The starting design is an 85-residue minibinder that lays two helices against an anti-sigma factor antagonist from Streptomyces.

Target sequence: MHLIRRREPHLAVRSSEGLTTVELYGELDLVLVQRVRPELDDLTREATALTVDLRHLGFCDASGLGLLVRCAQRVRGRGAAWRLVCDQPMILRLIRLAGLDDVLRPEPSVPDPGGRAPDGAARPPAPRAGQPGRLPV

Starting binder: SVEAEQEAIRRGLRAIKREMKGIVDELEEIFAAIDGVQREVDETGSEAAKAELREKNAYAEELKGKLQAAERTHLQLRIRLLALQ

This is the structural model for those sequences.
């Protein structure tokens, strides 16, 4: 059991034995990015596994995608596990248009804590370098 | 009143989010069309297909610019709403 501390109403953190889940709420634009980045920088430096859950997020733009990419790269650069939970069609389409499927690897749900296998949805393959992916980021 | 201004801003936020969804839909459609025209260029080398590819790429860039403008509008409305809270 790990003590959860909240400084920001749009971010909820749960940690147990280095397994950290972050839920984001509201609208992930430059305003929210600037507010949550310090805590996410700490979590991405320390977590053994980081799950970011976007299922309650109401909006995401290029700034929001940039924050998520930063988190994923920091976690994987340490050899820690990265998970992104997102089932929102608009955000999934932004990720695809930006060519970020392989970096972010969104999944529609979290696994059951009882050890049930992850859902069987296959992640789409990464776009090739020649694919048009000029969505501003 | 402050409450009336807040509601007008919330209405604007809903409208800009709808606009962004529409732009994203159009980007998906134009990228699919670009993929098709690119295959024709690769297979035939047709100058007409190359011209079509240039035209569709230009339209995709226009849509990306519109999306960026919509993101700026959304941010401006978010900031205004927060200032009233």
């Amino acid at each position: 059991m790990h003590l959860i501390r909240r400084r920001e109403p749009h971010l909820a953190v749960r940690s147990s034995e280095g397994l950290t889940t972050v839920e984001l709420y509201g609208e992930l634009d430059l305003v929210l990015v600037q507010r949550v980045r310090p805590e996410l920088d700490d979590l991405t430096r320390e977590a053994t596994a980081l799950t970011v859950d976007l299922r309650h997020l109401g909006f995401c733009d290029a700034s929001g995608l940039g924050l998520l990419v930063r988190c994923a790269q920091r976690v994987r650069g340490r050899g820690a596990a990265w998970r992104l939970v997102c089932d929102q069609p608009m955000i999934l389409r932004l990720i695809r248009l930006a060519g970020l499927d392989d970096v972010l690897r969104p999944e529609p749900s979290v696994p059951d804590p009882g050890g049930r296998a992850p859902d069987g949805a296959a992640r789409p393959p990464a776009p090739r370098a020649g694919q048009p992916g000029r969505l501003p980021v | 009143s402050v409450e009336a201004e807040q509601e007008a801003i919330r209405r604007g936020l809903r409208a800009i989010k709808r606009e962004m969804k529409g732009i994203v839909d159009e980007l998906e459609e134009i990228f699919a069309a670009i993929d098709g025209v690119q295959r024709e260029v690769d297979e035939t080398g047709s100058e007409a297909a190359k011209a079509e590819l240039r035209e569709k790429n230009a339209y995709a860039e226009e849509l990306k610019g519109k999306l960026q403008a919509a993101e700026r509008t959304h941010l401006q409305l978010r900031i205004r709403l927060l200032a009233l809270q």

Every structure and binding outcome here is a computer prediction, with nothing measured at the bench.

On the binder's first helix, M20, V24, L27 and F31 cover a largely hydrophobic stretch of the target that includes F59, M90 and L97. Salt bridges flank it: binder K17 pairs with target E27, and binder D25 and E28 with target R93. On the second helix, H74 and R78 meet the target's acidic loop residues E27 and D29, while binder K64, E71 and L75 rest on target L135, D61 and L30, respectively. Each mutant is made from, and compared with, the best design so far, called the parent.

With E71R introduced, the binder's predicted affinity falls. The glutamate lies against target D61 and hydrogen-bonds to the backbone of A62. Arginine, longer and opposite in charge, finds no lasting contact, and the binder settles into a different position.

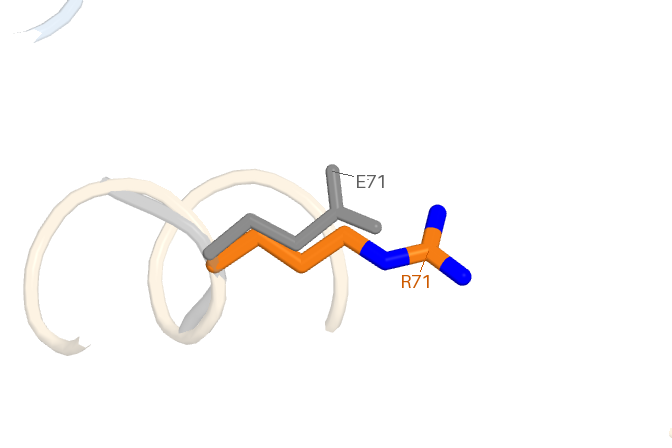
E71R, with the old side chain in gray and the new in orange, and the old binder laid onto the new pose; target residues, blue in close-ups, are too distant to appear. In every panel, a dashed line is a polar contact in that particular model; the text follows the consensus of the predictions, so the two can differ.

Taken alone, K64R is expected to bind far less tightly than the parent. The lysine leans on target loop residue L135, but with arginine the binder cannot be placed reliably. The charge is unchanged, so the broader tip may be the difficulty.

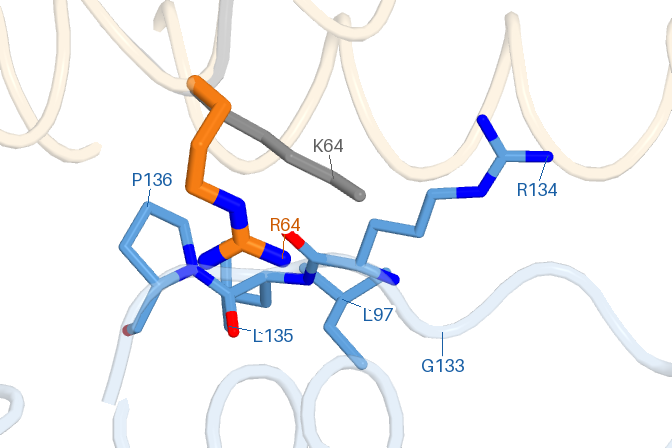
K64R overlaid on the parent's pose, near target L97, R134 and L135.

By the model's reckoning, R78I is a much weaker binder than the parent. The arginine forms salt bridges with target E27 and D29 and a hydrogen bond to the E27 backbone. Isoleucine's side chain can supply none of these, probably explaining why no convincing complex emerges.

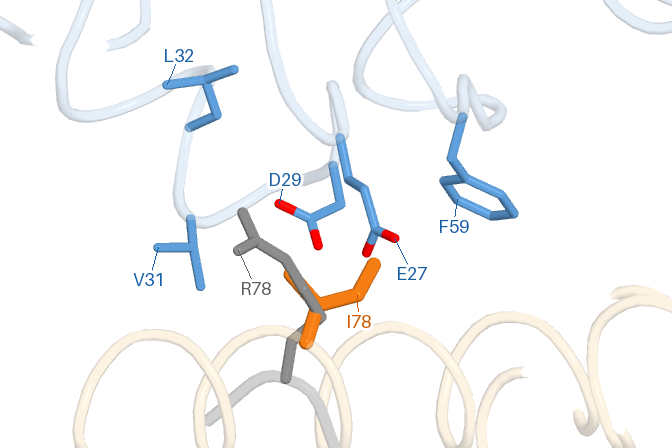
R78I overlaid on the parent's pose, near target E27, D29, V31 and L32.

For H74N, the computed verdict is strongly destabilizing for binding. The histidine hydrogen-bonds to target E27 and nestles against D29 and F59, whereas the mutant's placement is uncertain. Asparagine can also form hydrogen bonds, but may lack the ring's reach and packing surface.

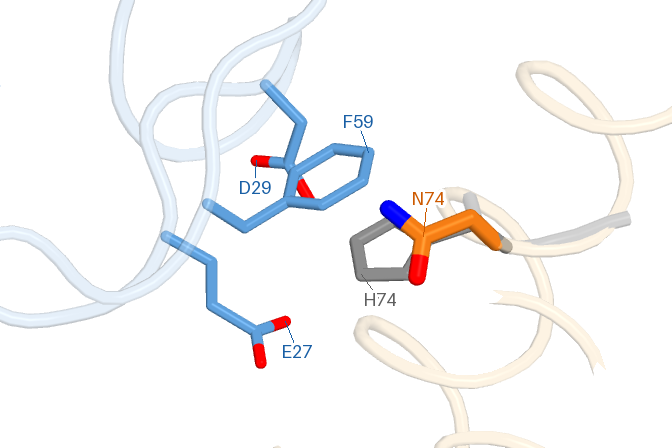
H74N overlaid on the parent's pose, beside target E27, D29 and F59.

Against the target, V24T makes for a far worse predicted binder. The valine sits among target helix residues M90, R93 and L97. Threonine is similar in shape, yet leaves no well-defined binding mode, suggesting that a hydroxyl is costly in this greasy spot.

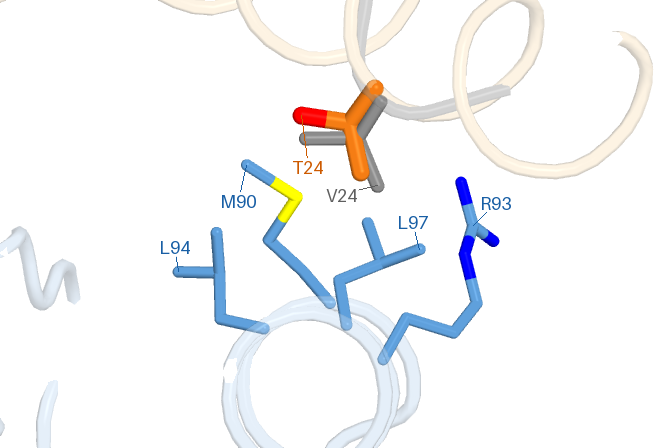
V24T overlaid on the parent's pose, among target M90, R93, L94 and L97.

With V24F in place, predicted affinity rises. Phenylalanine keeps valine's partners, reaches target L94 as well, and hydrogen-bonds through its backbone to R93. Elsewhere, binder R78 gains packing against target D29, while binder M20 loses touch with target M90. The ring probably fills the hydrophobic patch more completely, and V24F becomes the parent.

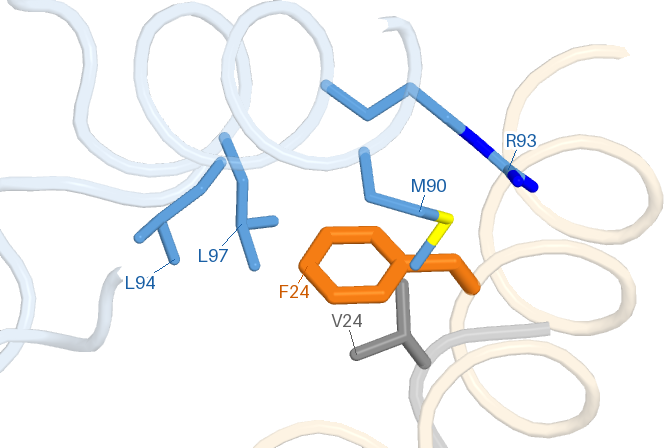
V24F among target M90, R93, L94 and L97.

On its own, K17Y is predicted to bind much less tightly than this new parent. The lysine offers a charge to target E27 and a hydrocarbon stem to F59. Tyrosine cannot keep the salt bridge, a likely reason the mutant has no dependable fit.

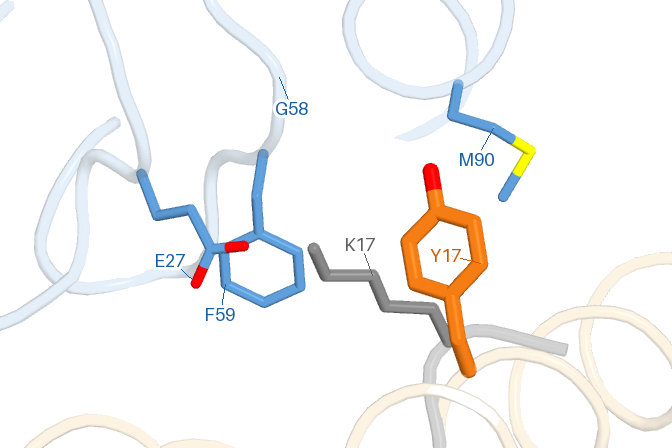
K17Y overlaid on the parent's pose, near target E27, G58, F59 and M90.

The model rates E71Q a weaker binder than the parent. Glutamate and glutamine both rest against target D61, so the contacts do not explain the loss.

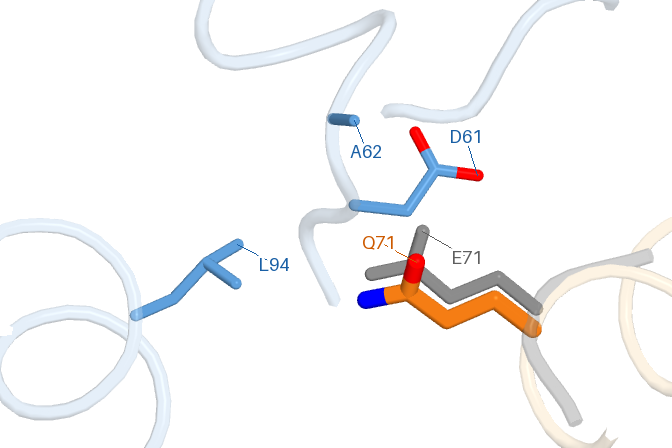
E71Q beside target D61, A62 and L94.

L67F comes out as strongly destabilizing for binding in the prediction. This second-helix leucine only grazes target L97, and with phenylalanine the arrangement of the complex becomes doubtful. So slight a contact explains little, though the ring might crowd its neighbors.

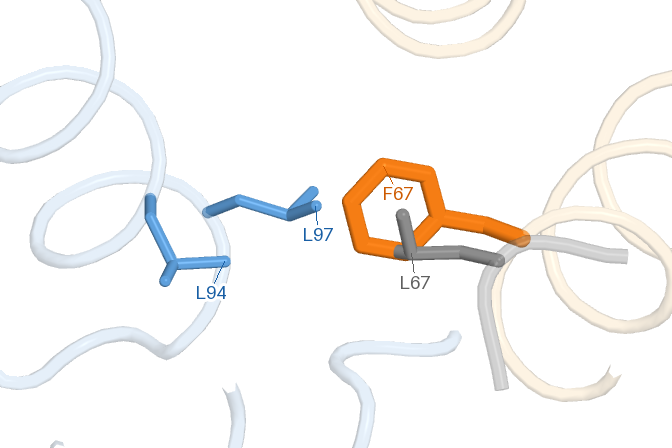
L67F near target L94 and L97.

L75K makes for a much worse binder, as modelled. Lysine still lies against target L30, just as leucine does. The contact survives, so the penalty may come from putting a charge beside a hydrophobic side chain.

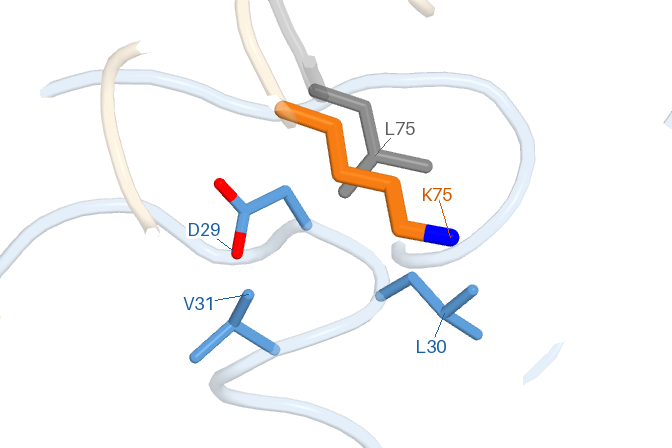
L75K beside target D29, L30 and V31.

Once M20I is introduced, computed affinity drops sharply. The methionine presses against target F59, while the mutant finds no clear seat on the target. Both residues are hydrophobic, which points to shape: branched isoleucine may be unable to follow methionine's long, flexible path.

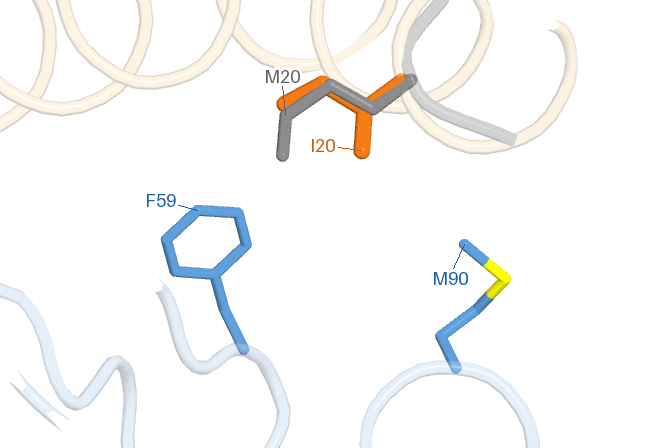
M20I overlaid on the parent's pose, near target F59 and M90.

Taken by itself, F31T is expected to bind far more loosely than the parent. The phenylalanine covers target L97, and without it the binder's position is unresolved. Small, polar threonine probably offers too little hydrophobic surface.

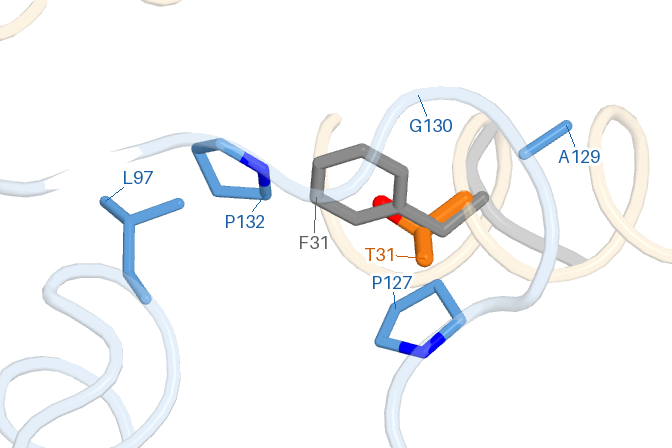
F31T overlaid on the parent's pose, near target L97, P127 and P132.

By the model's estimate, H74L is a far weaker binder than the parent. Leucine might pack against target F59 as histidine does, but it cannot hydrogen-bond to E27. No trustworthy complex results, suggesting that packing alone is not enough here.

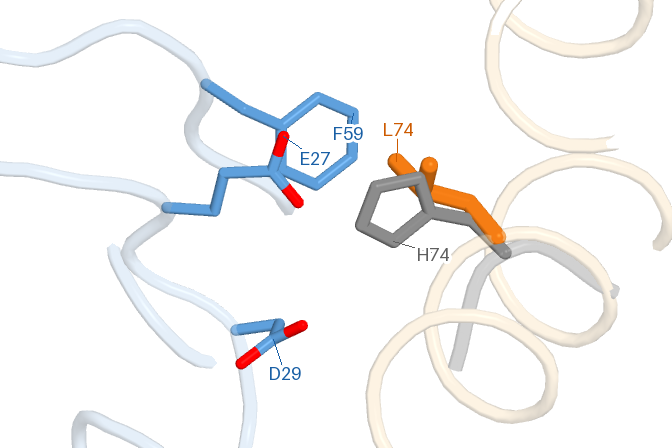
H74L overlaid on the parent's pose, beside target E27, D29 and F59.

For F31W, the predicted verdict is a large loss of binding. Tryptophan keeps an aromatic ring at the position facing target L97, yet the binder no longer docks convincingly. Together with the threonine result, this suggests a site that is particular about size and shape.

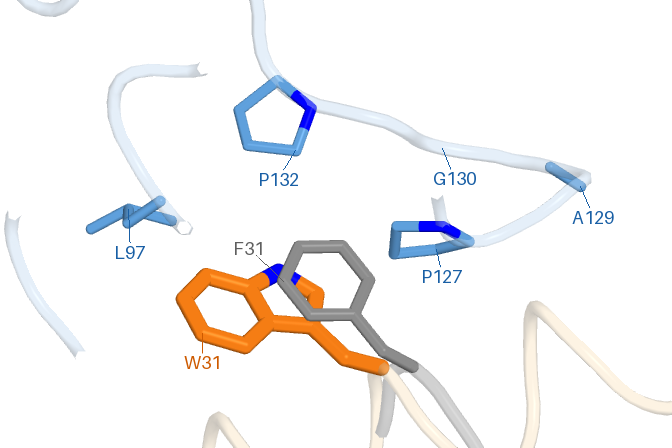
F31W overlaid on the parent's pose, near target L97, P127 and P132.

Against the target, L75Y makes for essentially unchanged predicted binding. Tyrosine keeps leucine's contact with target L30 and adds V31. Binder K64 gains a hydrogen bond to the backbone of target R134, and binder L67 meets target L135. Binder H74 also picks up packing against target D29 as binder R78 loses it. The extra contacts bring no clear advantage, so the parent keeps its leucine.

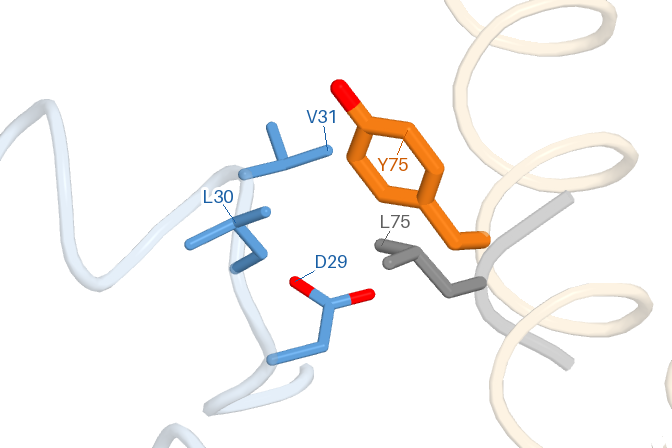
L75Y beside target D29, L30 and V31.

With K64I introduced, predicted affinity climbs substantially. In the V24F parent, this lysine has no consistent partner on the target. Isoleucine packs against target L97 and R134, plausibly extending the hydrophobic cluster that the first helix already forms around L97. The parent is now V24F/K64I.

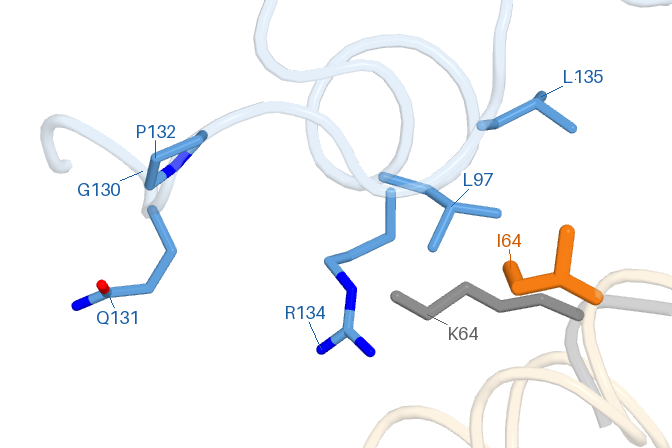
K64I near target L97, P132, R134 and L135.

As a single mutation on that parent, K17F is expected to bind much less tightly. Lysine's salt bridge to target E27 and contact with F59 give way to an ill-defined complex. As with tyrosine, an aromatic ring seems a poor trade for the positive charge.

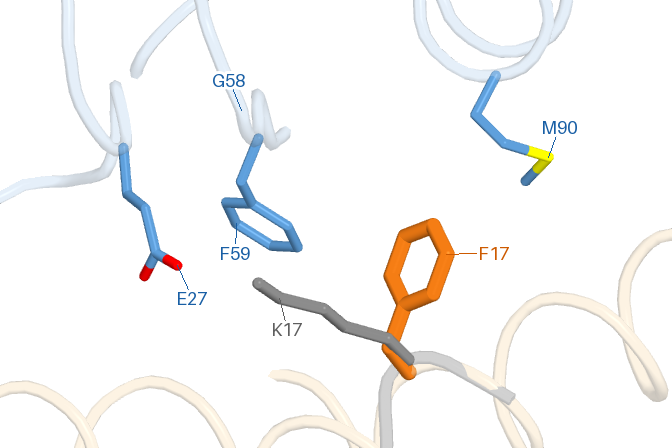
K17F overlaid on the parent's pose, near target E27, G58, F59 and M90.

The model judges H74R a weaker binder than the parent. Arginine stays against target F59 and replaces histidine's hydrogen bond with salt bridges to target E27 and D29, while binder D35 gains one with target R134. However, binder E71 loses its hydrogen bond to the backbone of target A62, and binder R78 its packing against target E27. Those losses may outweigh the new charge pairs.

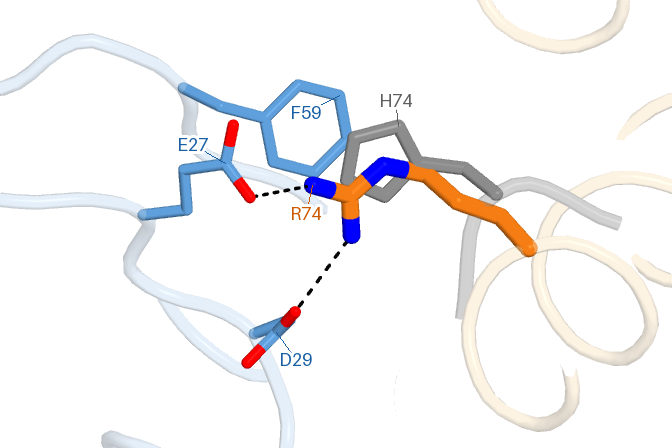
H74R beside target E27, D29 and F59.

The best design overall is V24F/K64I, which has a confidently modelled interface and is predicted to bind far better than the start.

Final binder: SVEAEQEAIRRGLRAIKREMKGIFDELEEIFAAIDGVQREVDETGSEAAKAELREKNAYAEELIGKLQAAERTHLQLRIRLLALQ

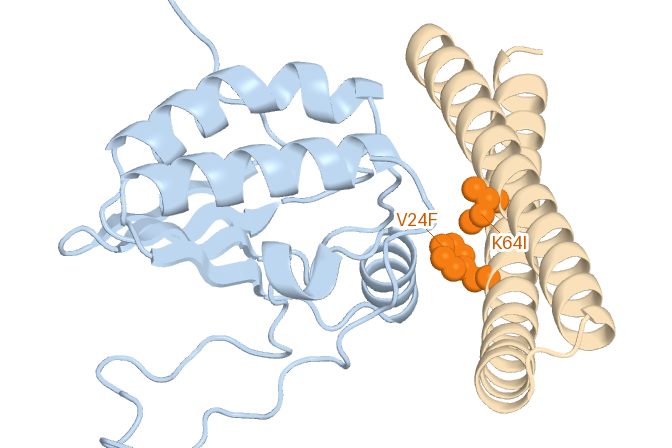
The whole final complex, with the target in pale blue, the binder in pale orange and the V24F and K64I side chains as orange spheres.

For this target, the predictions favor generous hydrophobic cover over the helix bearing M90, L94 and L97. On the binder, that means phenylalanine at 24 and isoleucine at 64, supported by L27 and F31, with D25 and E28 pairing with target R93. Fit appears to matter as much as greasiness: methionine is preferred at binder position 20, phenylalanine at 31 and leucine at 67, while 75 accepts leucine or tyrosine against target L30.

Around the target's acidic E27 and D29, the predictions favor positive charges at binder positions 17 (lysine) and 78 (arginine), with a hydrogen-bonding histidine at 74. Glutamate is preferred at 71, where it reaches the target's backbone. They argue against trading away these polar anchors, even for similar residues or extra salt bridges, against threonine at 24 or 31 and positive charge at 64 or 75, and against branching at 20 or added bulk at 31 and 67.